Design review of a minibinder against a Bradyrhizobium Crp/Fnr family transcriptional regulator

Target sequence: MTPKVRNSLLRLIPNDELLRVMDVCERVRLAPRQVLHHYMLPMEHVYFVESGLVSVAAKVGREKFVEVWLIGSEGLVGAPVVLAARGVPLHRRTVQLTGDAWRIRTAEFCELLESLPHLRSVVERYLAVVLAQTSQSGACNSYHSLKQRLARWLLIAQNATGEDEIPLTHGVLAELLGVRRASVTECLEVLQRDGTVITRRGSVKIQDAAELSKLSCDCFKLIEREYRRHLLPALDIGSRQRPPVSLSAPVGAGESALVDREPKRPSG

Starting binder sequence: SEQQIFLDNGKKILRYFLIFYEEWKNTSGGEREEAKENMEDALLDLKLVLEDAQGEVKKILEEFKAFMEAVLKAIS

Predicted starting complex, target first:
């Protein structure tokens, strides 16, 4: 593997396509509160996340946004451009956690999609996952309790970052959940009393992920299953053409798609 | 810098405002009213960015705000 990437989608494409993608991208820092895509503006770039966390928020009123999804290194910021060449989204995409990404101009990305069939296939399968995620999130926000939804977001953030400590404040969680900050604080106090989380200054540490998973709504499990169904079989295969293991022991896990390394940042 | 992020966010908001100002000028009826509402939303978004802005960035964003307010007053 000539270039090393942490982004799960880029790890799914063959080396010759990856080299073509790398020729037109640049590594950029993702800084908290940075708006990558503004509501109703053309998406001029797409981002394959290497580390950090990006929120996707839908406008639901004149001054009101509701969080519909979080994107980490498993995903792509700007995926809708695959379906619409001029991609004018109804959603704002904002950096929540510091990280880095491979940035590509939308015009160049669309050209790559026309010439790189494996890249196109991976991104289209990712879009199916995004559709399921956002649809299920909408139902979840309408039906499930704050405690269930908070548990779900903490698990999504853990999955996206690979860390037990989630550096989100109570205020940021309140914005993500569309509730008052006091409601989040009360909910976290309950979870802490139960030994499920530890609340710290500027973060929430997941103490018992299995218990947190039981507290979350079924939406988390459904979304995780959709990701696995569409994307992880390609990751689990590791190499195409691996013969099936009949009734014998399964072939061991393929190479990890997640690289838990701090990105190197240029000084100043 | 952190302040450069707020400046960049503000520039996106101004661009959004200007796109819908052009739409307002070139449409009528419901489309014109929707364009004006989007311009008003841009002003509200800019005010939120200003809550975090400091120093030279704040001064620049206040100029964006003053321009947007003047346009909205003129077309009201």
């Amino acid at each position: 593997m000539t270039p090393k990437v942490r982004n799960s989608l880029l790890r799914l494409i063959p080396n010759d396509e990856l080299l073509r993608v790398m020729d037109v991208c640049e590594r950029v820092r993702l800084a908290p509160r940075q708006v990558l895509h503004h509501y109703m503006l053309p998406m001029e770039h797409v981002y394959f996340v290497e580390s950090g966390l990006v929120s996707v928020a839908a406008k639901v009123g004149r001054e009101k946004f509701v969080e519909v999804w979080l994107i980490g290194s498993e995903g792509l910021v700007g995926a809708p451009v695959v379906l619409a060449a001029r991609g004018v989204p109804l959603h704002r995409r904002t950096v929540q956690l510091t990280g880095d990404a491979w940035r590509i101009r939308t015009a160049e990305f669309c050209e790559l999609l026309e010439s790189l069939p494996h890249l196109r296939s991976v991104v289209e399968r990712y879009l199916a996952v995004v559709l399921a995620q956002t649809s299920q999130s909408g139902a979840c926000n309408s039906y499930h309790s704050l405690k269930q939804r908070l548990a779900r977001w903490l698990l999504i953030a853990q999955n996206a970052t690979g860390e037990d400590e989630i550096p989100l404040t109570h205020g940021v969680l309140a914005e993500l959940l569309g509730v008052r900050r006091a409601s989040v604080t009360e909910c976290l106090e309950v979870l802490q009393r139960d030994g499920t989380v530890i609340t710290r200054r500027g973060s929430v540490k997941i103490q018992d992920a299995a218990e947190l998973s039981k507290l979350s709504c079924d939406c988390f499990k459904l979304i995780e299953r959709e990701y696995r169904r569409h994307l992880l079989p390609a990751l689990d295969i590791g190499s195409r053409q691996r013969p099936p293991v009949s009734l014998s022991a399964p072939v061991g896990a393929g190479e990890s798609a997640l690289v838990d390394r701090e990105p190197k940042r240029p000084s100043g | 810098s952190e302040q450069q992020i707020f400046l960049d966010n503000g520039k996106k908001i101004l661009r959004y405002f200007l796109i819908f100002y052009e739409e307002w000028k070139n449409t009528s009826g419901g489309e014109r009213e929707e364009a004006k509402e989007n311009m008003e939303d841009a002003l509200l978004d800019l005010k939120l960015v200003l809550e975090d802005a400091q120093g030279e960035v704040k001064k620049i964003l206040e100029e964006f705000k003053a321009f947007m307010e003047a346009v909205l007053k003129a077309i009201s």

The site on this regulator consists mostly of loop residues between A31 and E44, along with R62, E63 and the strand residues K59, F65, R92 and T94. The 76-residue binder meets it with two helices. On helix 1, N9 hydrogen bonds to the target backbone at R33 and V35, R15 forms a salt bridge with target E44, and Y16 lies across target H38 to L41. On helix 2, E40 and D41 pair with target R62, D41 also with target K59, and D52 with target R33. All structures and binding outcomes here are computed, not measured.

Round 1 introduces F6L, K12R and E37D into the starting design, and predicted binding is much weaker. Binder K12 rests against target V35 and H38, while F6 and E37 only graze the target. Arginine keeps the charge of lysine but has a broader tip that may fit poorly. The variant cannot be placed reliably, however, so the cause remains open.

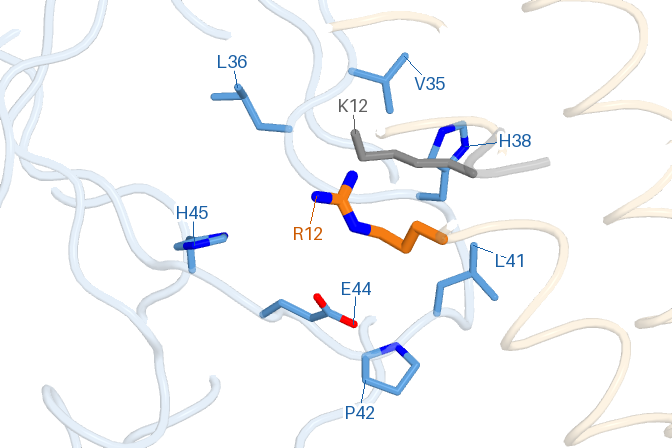
Binder K12R near target V35, H38, L41 and E44, with the old side chain gray, the new one orange and target residues blue. In every panel, a dashed line is a polar contact in that particular model; the description keeps to bonds found in a majority of the models.

Round 2 tries N9W, R15N and L44N, again on the starting design. The modelled interface deteriorates sharply, leaving no dependable pose. Tryptophan is much larger than the asparagine that bonds to the target backbone, R15N removes the charge that pairs with target E44, and L44N puts a polar amide where leucine lay against target E63. Any of these could contribute.

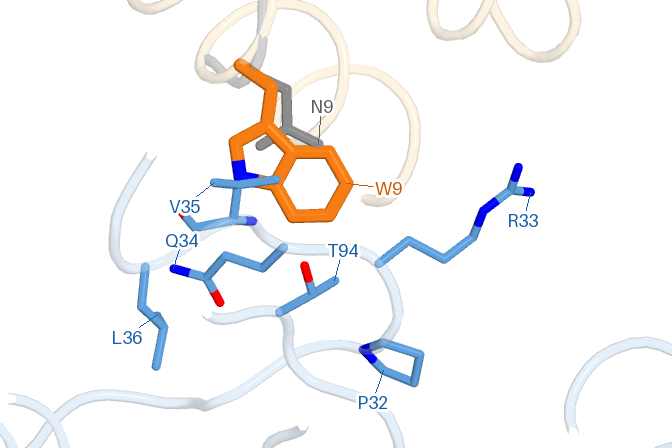
Binder N9W, laid onto the earlier design's pose, near target R33, Q34 and V35.

In round 3, K12F and D45N together are predicted to boost binding greatly. The binder shifts, and its F12 lies against target H38, L41 and E44. Where binder D45 only brushed target H38, N45 meets both H38 and Y39 and hydrogen bonds to the Y39 backbone. Binder N9 and I13 also gain contact with H38, although N9 loses its bond to target R33, and binder Y16 leaves target H38 and Y39 for P42.

The phenyl ring plausibly covers this loop better than lysine, and asparagine can donate a hydrogen bond where charged aspartate can only accept one. Their contributions cannot be separated, and both mutations are carried forward in the running best.

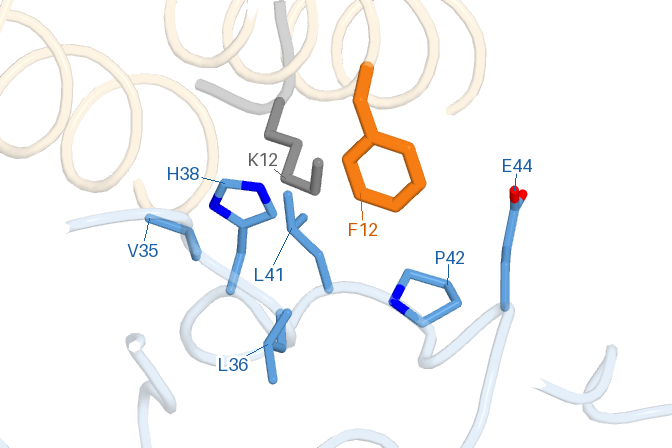
Binder K12F beside target V35, H38, L41 and E44.

Round 4 adds E2Q, D41H and L48F, and the modelled interface improves. Binder Q2 hydrogen bonds to the backbone of target P32, which glutamate hardly reached. Binder F48 keeps leucine's contact with target R92 and exchanges F65 for V35 and T94, perhaps because the ring spans more surface. Binder H41 touches target Y39 and M40, as aspartate did in the shifted pose, but may suit these uncharged neighbours better. All three mutations join the running best.

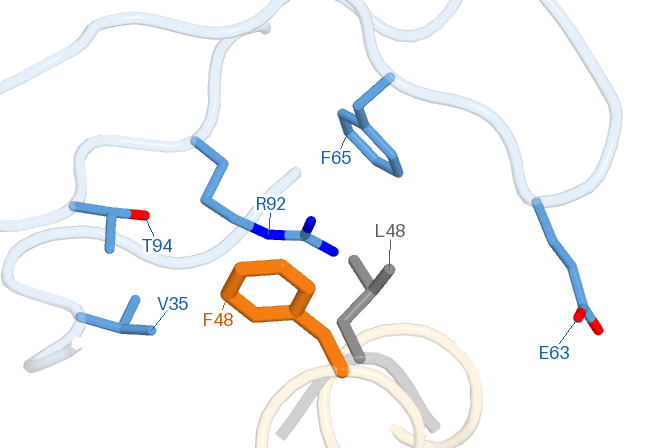
Binder L48F among target V35, F65, R92 and T94.

Round 5 pairs F12H with I13K, a combination predicted to be very harmful. In the running best, binder F12 and I13 both lean on target H38, and F12 also covers target L41. The variant has no trustworthy pose. A likely explanation is that a polar ring and a charged side chain spoil a nonpolar patch that holds this loop.

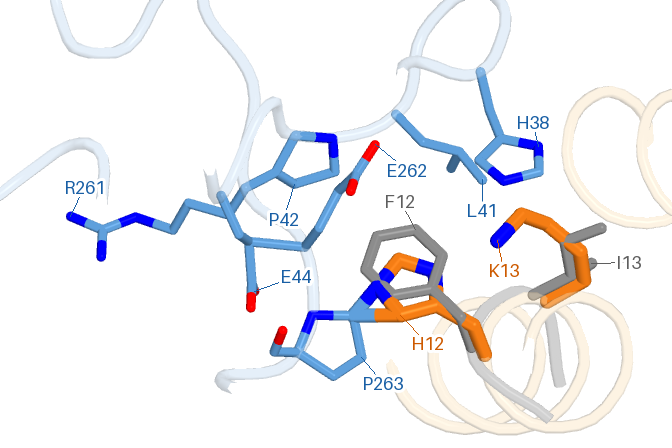
Binder F12H and I13K near target H38, L41, P42 and E44.

With I5V, E34R and V49L in round 6, predicted binding is essentially unchanged. Binder V5 touches target Q34 just as isoleucine did. Binder position 34 loses a glancing contact with target R86, and position 49 still only skims target V35. These positions appear peripheral enough to absorb the changes, even a charge reversal. The running best stays as it is.

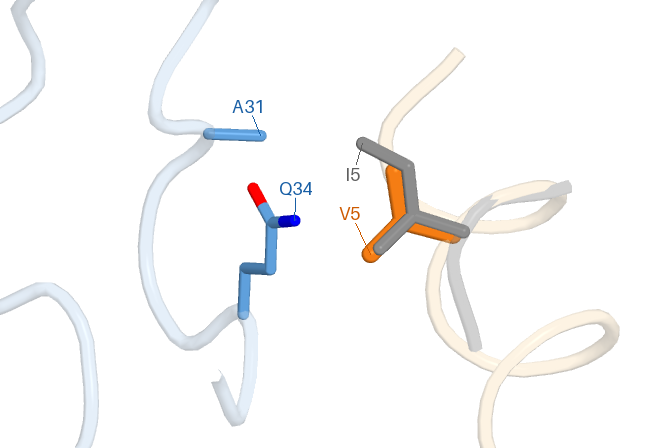
Binder I5V next to target A31 and Q34.

Round 7 combines N9T, L44R and F48Y, which are predicted to diminish binding severely. No reliable pose emerges, so only the old contacts offer clues. Threonine may be too short to reproduce the bond from binder N9 to the target V35 backbone. Arginine brings charge and length where binder L44 fits among target Y39, K59, E63 and F65, and tyrosine adds a hydroxyl that may lack room or a partner.

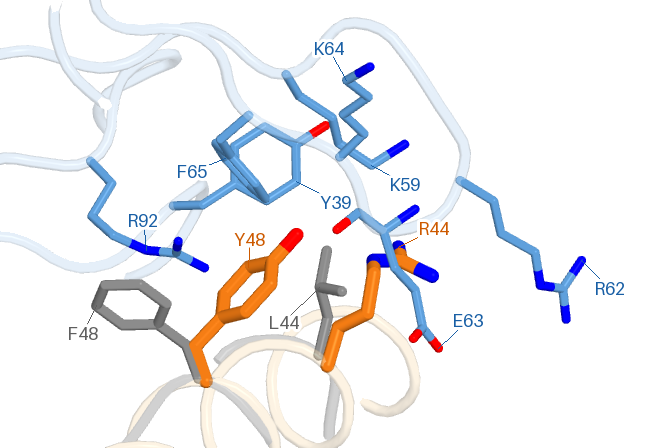
Binder L44R and F48Y, laid onto the earlier design's pose, near target Y39, K59, E63, F65 and R92.

Round 8 brings Q2Y, I5Y and Y16R, a set predicted to be harmless but no improvement. Binder Y2 retains the backbone bond to target P32, and both new tyrosines reach target A31. Binder R16 stays on target P42 but loses tyrosine's packing and hydrogen bond with target E44, forming no salt bridge despite its charge. Binder N45 picks up target L41. Gains and losses may cancel, and the set is not kept.

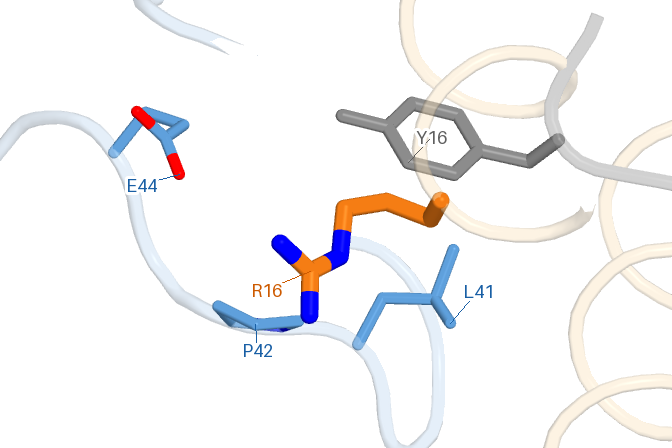
Binder Y16R beside target L41, P42 and E44.

Round 9 makes Q2E, N9Q and H41D, and predicted binding is weaker. Binder E2 trades the backbone bond at target P32 for a salt bridge with R29. Binder Q9 still bonds to target V35, and binder D41 still meets target Y39 and M40, while binder Y16 no longer packs against target E44. Two of these mutations undo round 4, which suggests that Q2 or H41 has value, although the longer side chain at position 9 could also be responsible.

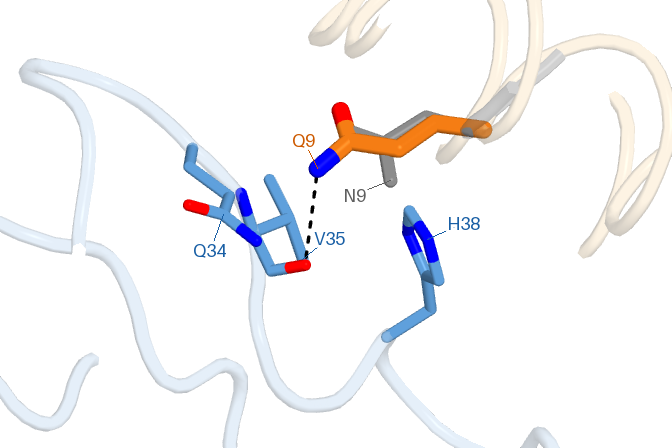
Binder N9Q alongside target Q34, V35 and H38.

In round 10, with R15K, H41D and Q54E, the modelled interface deteriorates. Contacts at the mutated positions do not explain it: binder K15 keeps the salt bridge to target E44, binder D41 keeps histidine's neighbours, and binder position 54 stays clear of the target. Elsewhere, binder N9 loses its bond to target V35. H41D is shared with round 9, hinting that an acid is unwelcome beside target Y39 and M40, though neither round isolates it.

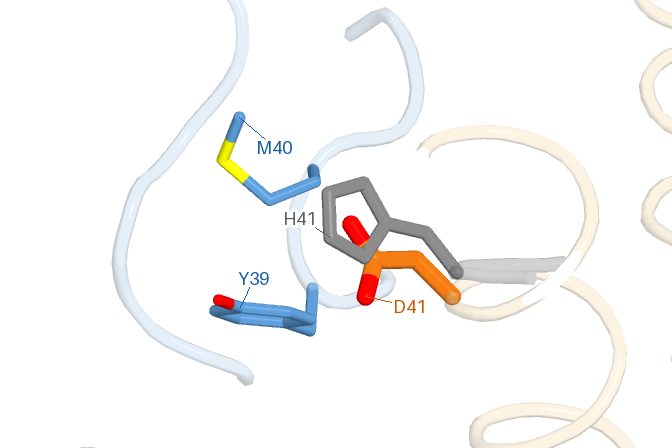
Binder H41D beside target Y39 and M40.

Round 11 tests I5T, L44I and F48P, and predicted binding holds about level. Binder T5 stays on target Q34, binder I44 retains target Y39, K59 and F65, and binder P48 meets target F65 and R92. Binder N9 regains its backbone bond to target R33 as binder Q2 loses its bond to P32. Proline usually strains a helix, so the tolerance is surprising and may reflect these compensating adjustments. The running best is retained.

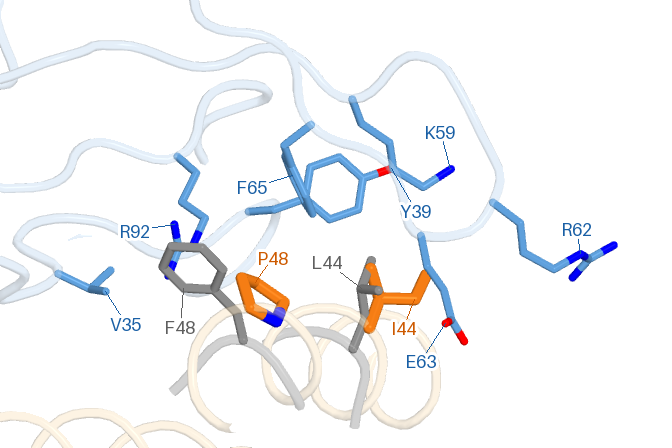
Binder L44I and F48P among target V35, Y39, K59, F65 and R92.

The mutations of round 12, F12M, F20V and A42E, are predicted to be harmful. The pose shifts, with binder M12 touching target V35, H38 and L41 and binder V20 losing phenylalanine's contact with L41. Binder E42 gains hydrogen bonds to target H38 and Y39, but binder N9 and I13 come off H38, and binder Y16 leaves target P42. The new polar contacts apparently fail to repay the lost packing and the removal of the aromatic rings.

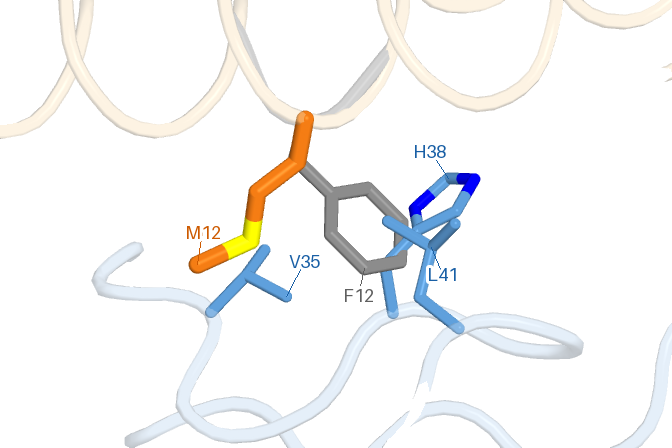
Binder F12M near target V35, H38 and L41, with the old binder laid onto the new pose.

Round 13 applies I13Q, N45L and D52H. Predicted binding is far weaker, and the binder's placement becomes uncertain. Leucine is close to asparagine in size but cannot make its hydrogen bond to the target Y39 backbone. Glutamine adds polarity against target H38, and histidine removes the negative charge facing target R33. Each is a plausible source of the loss.

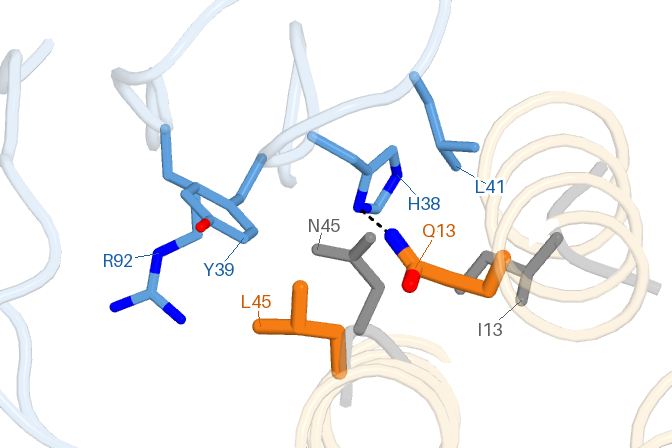
Binder N45L and I13Q near target H38, Y39, L41 and R92.

In round 14, F6M and E34D are predicted to diminish binding. Binder F6 lies against target R33, whereas neither M6 nor D34 holds a lasting contact, and the bond from binder N9 to target V35 also disappears. Because position 34 accepted arginine in round 6, F6M is the likelier cause. A flat ring against the target's arginine may help steady this end of helix 1.

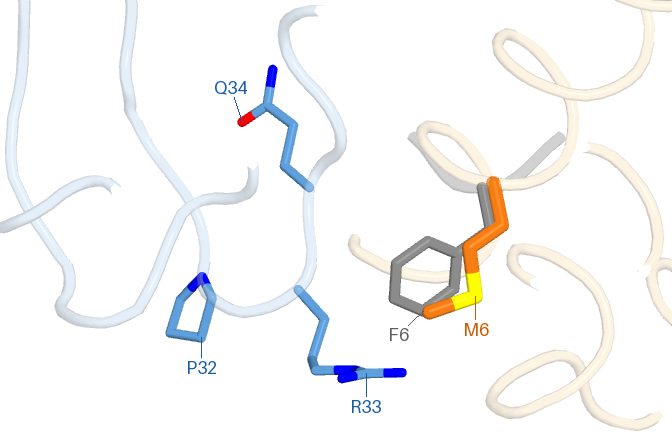
Binder F6M beside target P32, R33 and Q34.

Round 15 substitutes F12K, H41W and D52Y, and the modelled interface deteriorates badly. Binder K12 forms a salt bridge with target E44 but gives up H38 and L41. Binder Y52 still touches target R33 without the charge pairing, and binder W41 remains on target Y39 and M40 while N45 loses its packing against Y39. The result agrees with round 3 in suggesting that covering the loop matters more than adding a salt bridge, although the other mutations may share the blame.

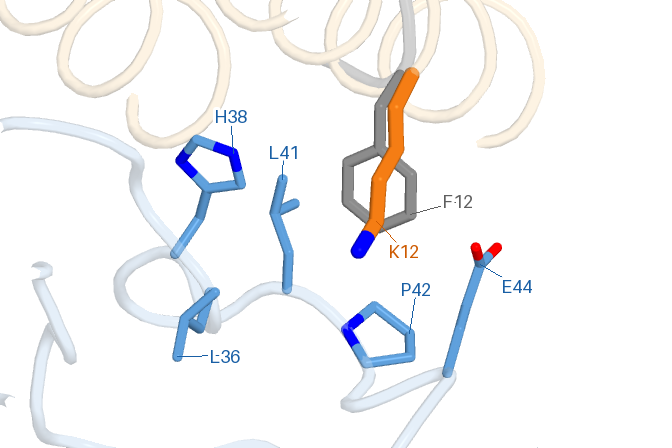
Binder F12K near target H38, L41, P42 and E44.

Round 16 introduces Y16N, N45Y and D52W, which together are predicted to be very harmful, with no credible pose. Asparagine at binder position 16 probably falls short of target P42 and E44. Tyrosine may be too bulky where binder N45 approaches the target backbone, and tryptophan cannot form a salt bridge with target R33. As in round 13, positions 45 and 52 change together, so their effects remain entangled.

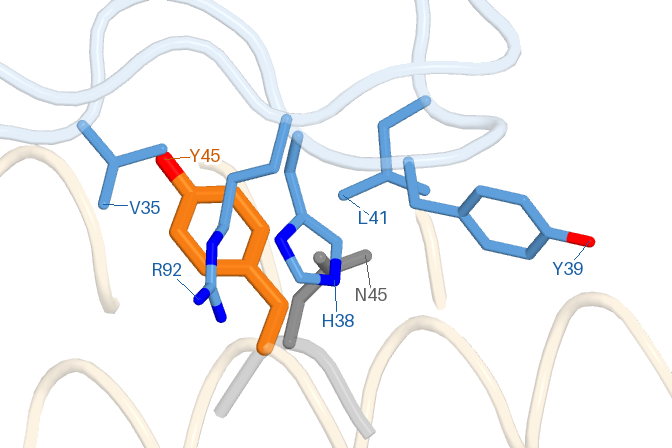
Binder N45Y among target V35, H38, Y39, L41 and R92.

The best design overall comes from round 4. It carries E2Q, K12F, D41H, D45N and L48F, has a confidently modelled interface, and is predicted to bind much more strongly than the starting design.

Final binder sequence: SQQQIFLDNGKFILRYFLIFYEEWKNTSGGEREEAKENMEHALLNLKFVLEDAQGEVKKILEEFKAFMEAVLKAIS

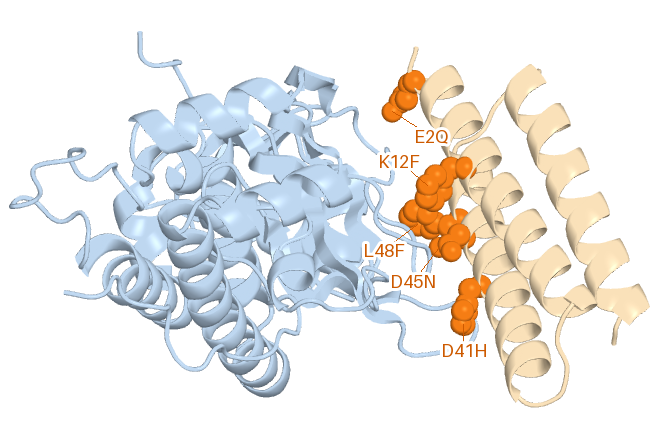
The whole final complex, with the target pale blue, the binder pale orange and side chains that differ from the start as orange spheres.

The predictions favor a binder that covers the target loop around H38 and L41 with nonpolar side chains and engages nearby backbone with small amides. Binder F12, I13 and F20 supply the cover, while N9 and N45 bond to target V35 and Y39. Around this centre, they favor histidine over aspartate at binder position 41, a branched hydrophobic residue at 44, a positive charge at 15 for target E44, and an aromatic ring at 6 with an acid at 52 for target R33. These preferences are inferred from mutations made in groups.

Binder positions 2, 5, 34 and 49 appear more forgiving, and 16 and 48 each tolerate a substantial change in one combination. The predictions argue against polar or charged residues at 12, 13 and 44, bulky replacements for N9 or N45, and loss of the acid at 52. An extra salt bridge or hydrogen bond is not expected to pay for itself if it uncovers target H38.